# Reading a nanobody interface on dihydroorotate dehydrogenase B

The starting design is a nanobody whose three binding loops, CDR1 to CDR3, all rest on the electron transfer subunit of a bacterial dihydroorotate dehydrogenase B (NAD(+)). All structures and effects on binding described here are predictions, not laboratory measurements.

Target: MNHLRAPVLSNIEVMPGVHLMRLEAPGIAKEARPGQFVMVHCGGDTFLPRPLSVHRVEGDRVALLFSIVGKGTLWLSQTKKGETLDMFGPLGNGFTINPESRNLLLVAGGMGIAPLYFLAEKAASQGKKVTLIHGARTRDALLPVSLPQEYYEKGLPPAGVNVVTATEDGSEGFKGLATQLIPHYLKGIDQVSACGPVAMYKSMAKMPELKDKDVQLSLEIMMGCGVGVCYGCTIKTKKGLKQVCKDGPVFGMKEIIL

Starting nanobody: EVKLVESGGGLVQPGGSLRLSCAASGSDGLLAQMGWYRQTPGKQRDLVADITVTGKTNYGDSVKGRFTISRDNTKNTVYLQMNSLKPEDTAVYYCYGRFAFEGPYWGQGTQVTVSS

Residues are numbered sequentially along each chain, not by an antibody scheme. In CDR1, L30 forms a backbone-to-backbone hydrogen bond with target V69 and lies against target G70 and L74. In CDR2, V53 leans on target I68, and K56 makes a salt bridge with target E13. In CDR3, F101 nestles among target M15, V18, G110, M111 and A141, while the backbone of G103 hydrogen-bonds to target R137.

Each round makes one nanobody substitution in the current lead, the best design so far.

## CDR1 and CDR2 along the target's I68–L74 stretch

Problem: Round 1 makes V53L in CDR2. How does the design respond?

Solution: The substitution is computed to be strongly unfavorable. Valine sits against target I68, but with leucine the nanobody cannot be placed reliably. Both are hydrophobic, so leucine's longer reach and different branching are the likely trouble.

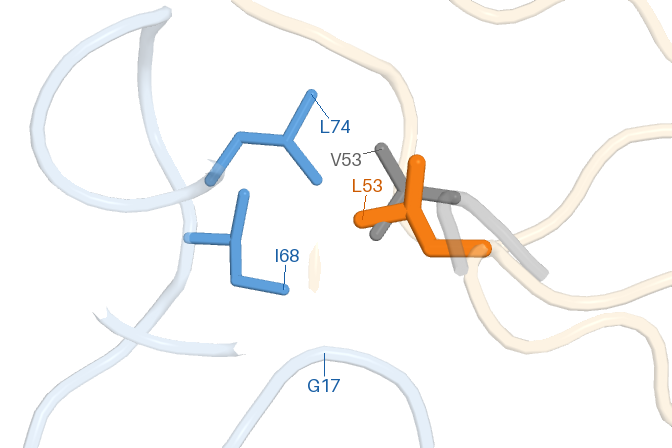
V53L near target G17, I68 and L74, with the old side chain in gray, the new one in orange and target residues in blue. Throughout, dashed lines are the polar contacts of just the one model drawn; the text goes by what most predictions agree on, which may be fewer bonds.

Problem: What does G29F in CDR1 do in round 2?

Solution: It is predicted to be very harmful. Glycine only grazes target V69, and the phenylalanine variant has no dependable binding mode. A broad, rigid ring may be hard to accommodate here.

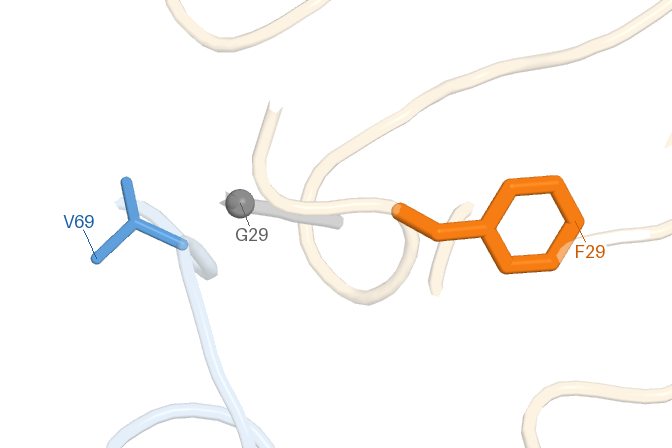
G29F near target V69, with the variant laid onto the earlier design's pose.

Problem: Round 3 tries L30Y in CDR1. What follows?

Solution: L30Y is computed to be favorable and joins the current lead. Tyrosine keeps the backbone bond to target V69 and the contacts with G70 and L74. It also packs against target V69 and K71 and hydrogen-bonds to the K71 backbone. The ring seems to cover more of the surface where this loop runs into a helix.

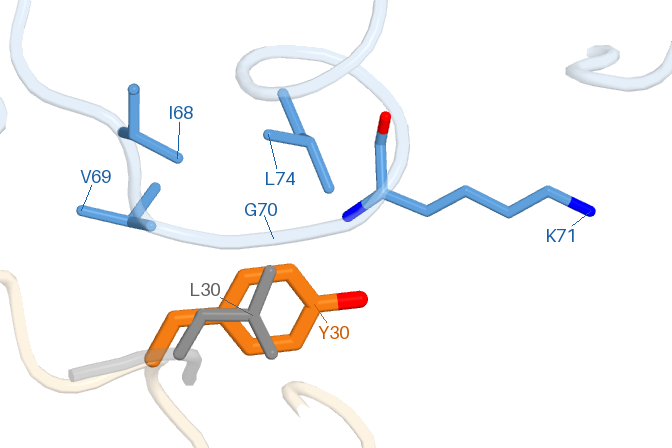
L30Y beside target V69, G70, K71 and L74.

Problem: How does Y30H fare in round 4?

Solution: Histidine is predicted to be severely harmful. Tyrosine spans target V69 to L74, whereas this variant finds no trustworthy placement. Histidine's smaller, more polar ring probably makes a poor cover for the nonpolar side chain of L74.

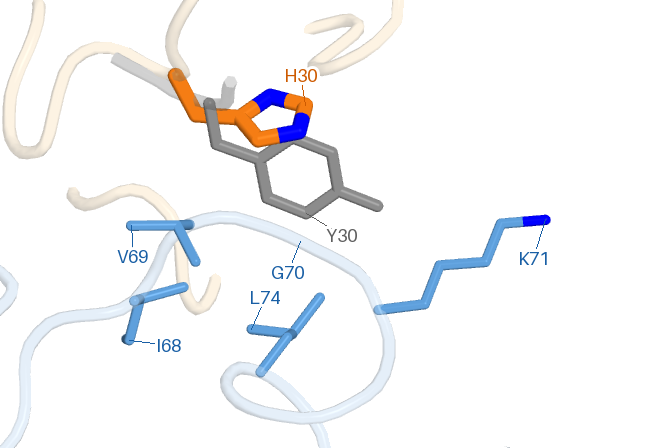
Y30H beside target V69, G70, K71 and L74.

Problem: Round 5 makes V53I in CDR2. What is the effect?

Solution: V53I is computed to be unfavorable. Like valine, isoleucine contacts target I68. Nanobody T54 gains a hydrogen bond to target E13, but nanobody Y30 stops packing against target V69. The extra carbon may nudge the binder enough to loosen CDR1, which would fit a site with little spare room.

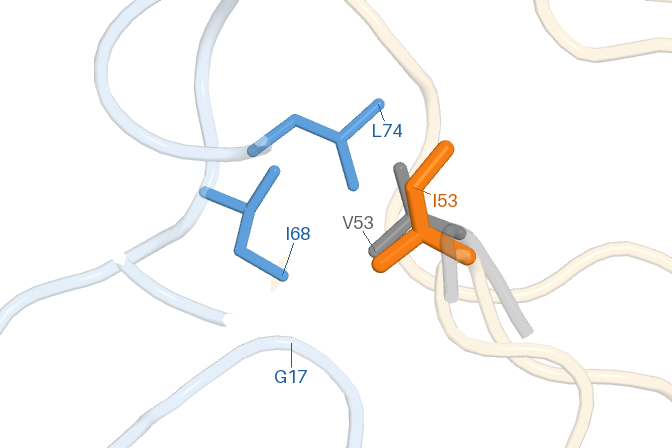
V53I near target G17, I68 and L74.

Problem: What comes of Y30E in round 6?

Solution: The prediction is that it is very harmful. Tyrosine's fit along target V69 to L74 gives way to an uncertain pose. Although target K71 is positively charged, glutamate would lay a carboxylate over largely nonpolar surface, probably at a high cost in lost hydration.

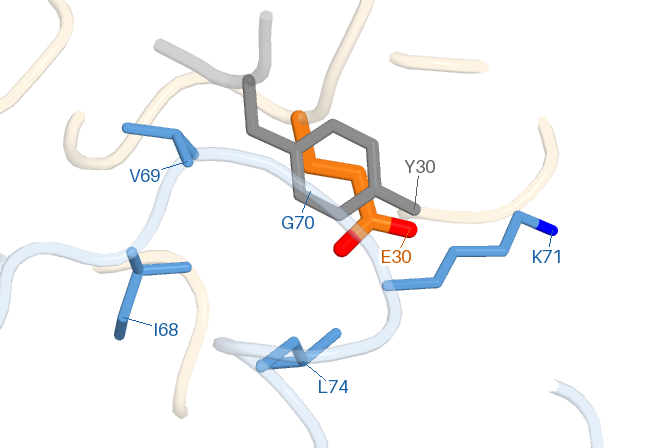
Y30E beside target V69, G70, K71 and L74.

## CDR3 and the edge of CDR1

Problem: Round 7 introduces A100T in CDR3. How does it compare with the current lead?

Solution: It is computed to be highly unfavorable. Alanine lightly brushes target M15, P16, V18, S67 and A141, and with threonine no convincing complex emerges. Those light contacts may outline a space too tight for a branched, polar side chain.

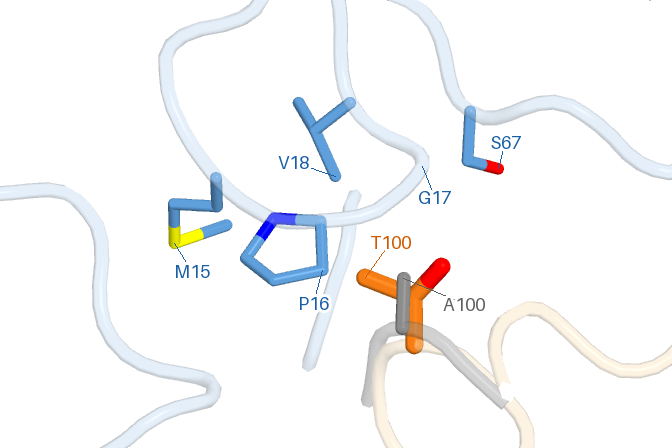
A100T near target M15, P16, V18 and S67.

Problem: What happens with G29R in round 8?

Solution: G29R is predicted to be helpful, so the current lead now carries R29 and Y30. Where glycine hardly reaches target V69, arginine packs against it, with no salt bridge seen. Its flexible stem may lie along the valine while the charged tip stays in water, an option phenylalanine lacks. However, G29F was tried beside L30, so the comparison is imperfect.

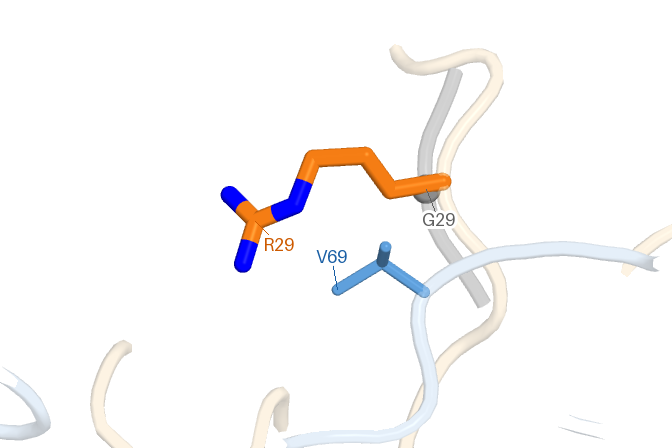
G29R near target V69.

Problem: Round 9 makes G103Y in CDR3. What results?

Solution: This substitution is computed to be unfavorable. Tyrosine lies against target R137, but the backbone hydrogen bond that glycine makes to it disappears. Glycine may allow a loop shape that presents the backbone well, and the new packing apparently does not compensate.

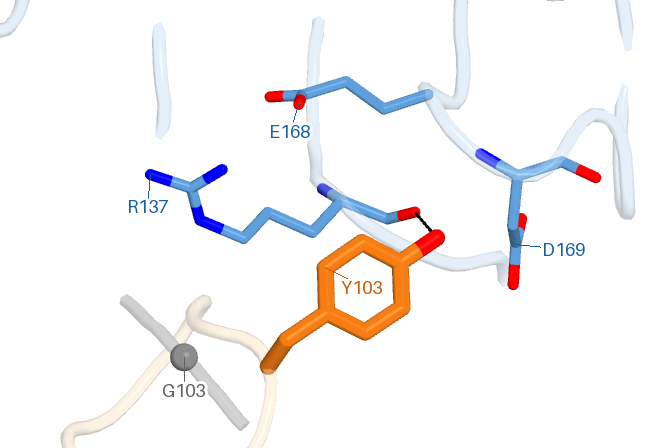
G103Y near target R137, E168 and D169.

## The target surface around K71 and L74

Problem: Round 10 restores leucine with Y30L. How does that play out alongside R29?

Solution: Y30L is predicted to be harmful. Leucine retains the backbone bond to target V69 and packs against V69, G70 and L74, but loses both the packing and the hydrogen bond with K71. As in round 3, reaching K71 appears to matter.

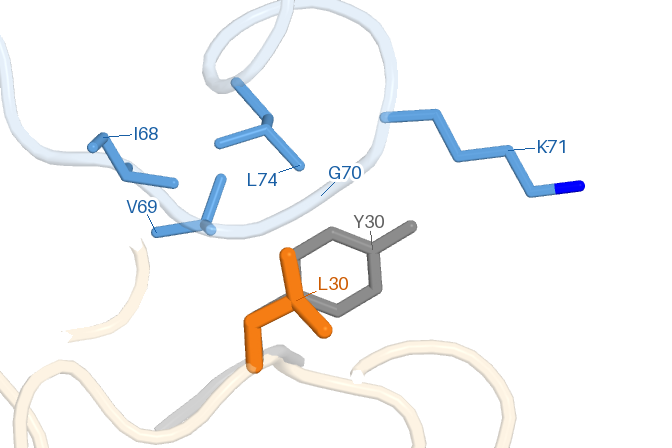
Y30L beside target V69, G70, K71 and L74.

Problem: What is the effect of Y30N in round 11?

Solution: Asparagine is computed to be sharply unfavorable. Tyrosine's contacts from target V69 to L74 are replaced by a complex too uncertain to interpret. A short amide offers little nonpolar surface, and the outcome echoes those for histidine and glutamate.

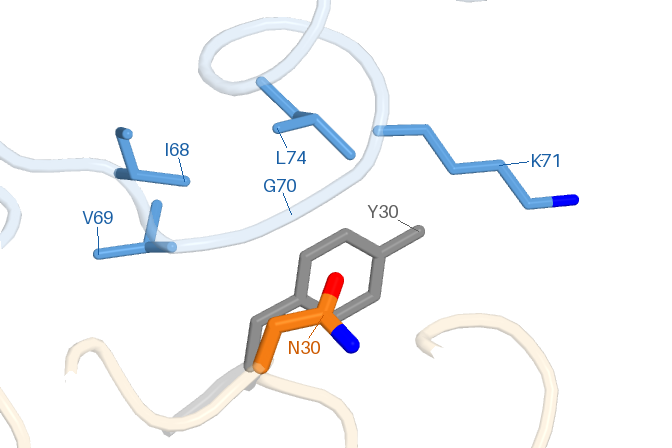
Y30N beside target V69, G70, K71 and L74.

Problem: Round 12 removes a hydroxyl with Y30F. What changes?

Solution: Y30F is predicted to be harmless, roughly level with the current lead, which keeps Y30. Phenylalanine preserves the backbone bond to target V69 and the packing against V69, G70, K71 and L74. Only the hydrogen bond to the K71 backbone goes, suggesting that the ring supplies most of tyrosine's advantage.

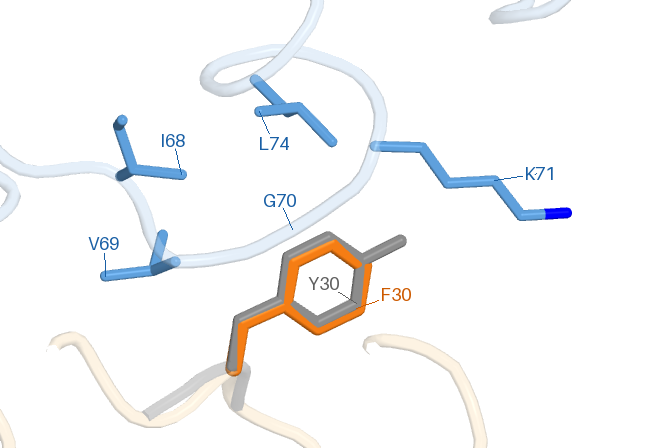
Y30F beside target V69, G70, K71 and L74.

## The target surface around P16 and V18

Problem: Round 13 repeats A100T, now with R29 present. How does it fare?

Solution: It is again computed to be highly unfavorable, though this time there is a pose to inspect. Instead of alanine's glancing contacts, threonine presses on target V18, and neighboring nanobody F101 loses its own contact with V18. Threonine seems to crowd the larger hydrophobic group out of position.

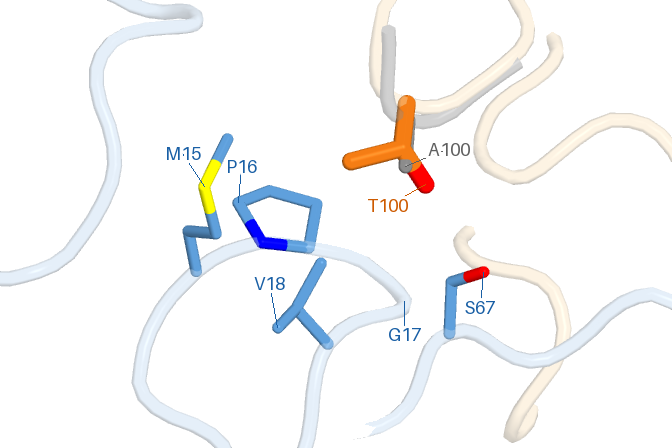
A100T near target M15, P16, V18 and S67.

Problem: What does Q33V in CDR1 do in round 14?

Solution: Q33V is predicted to be helpful and is carried forward. Glutamine and valine both rest against target P16, so the contacts alone do not explain the gain. A compact nonpolar side chain may simply suit the proline ring better than a flexible amide.

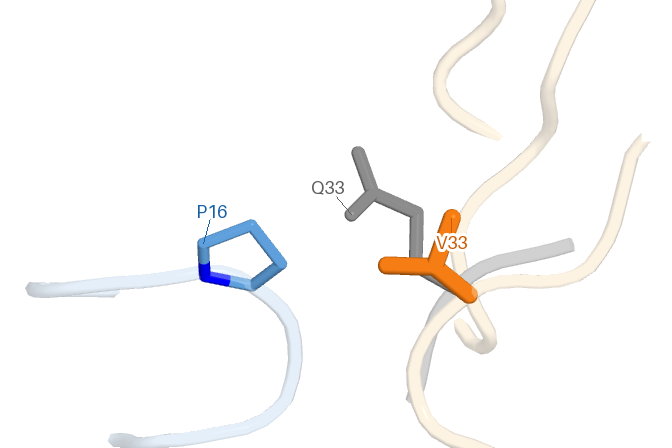
Q33V next to target P16.

## What the target wants from a binder

The best design combines G29R, L30Y and Q33V, all in CDR1. It is computed to be far more favorable than the start, with a confidently modelled interface.

Final nanobody: EVKLVESGGGLVQPGGSLRLSCAASGSDRYLAVMGWYRQTPGKQRDLVADITVTGKTNYGDSVKGRFTISRDNTKNTVYLQMNSLKPEDTAVYYCYGRFAFEGPYWGQGTQVTVSS

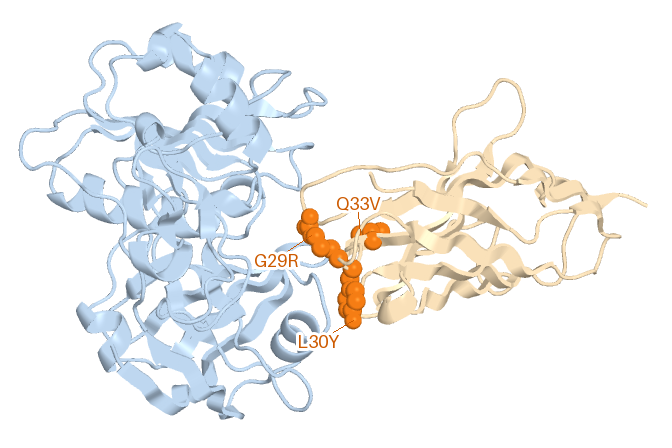
The whole final complex, with the target in pale blue, the nanobody in pale orange and side chains that differ from the start as orange spheres.

In CDR1, the predictions favor tyrosine or phenylalanine at position 30, covering target V69, G70, K71 and L74 while the backbone bonds to V69. Leucine does less well there, and histidine, glutamate and asparagine do far worse. Position 29 benefits from flexible arginine against target V69, and position 33 from compact valine against target P16.

In CDR2, they favor valine at 53 against target I68. The starting salt bridge between nanobody K56 and target E13 is not among the final contacts. In CDR3, F101 occupies the hydrophobic patch of target M15, V18, G110, M111 and A141, although no round tests an alternative. Small neighbors suit it: alanine at 100, and glycine at 103 with its backbone bond to target R137.

Besides those polar residues at 30, the predictions argue against phenylalanine at 29, leucine or isoleucine at 53, threonine at 100 and tyrosine at 103. A new contact is worth little here if it costs one already in place.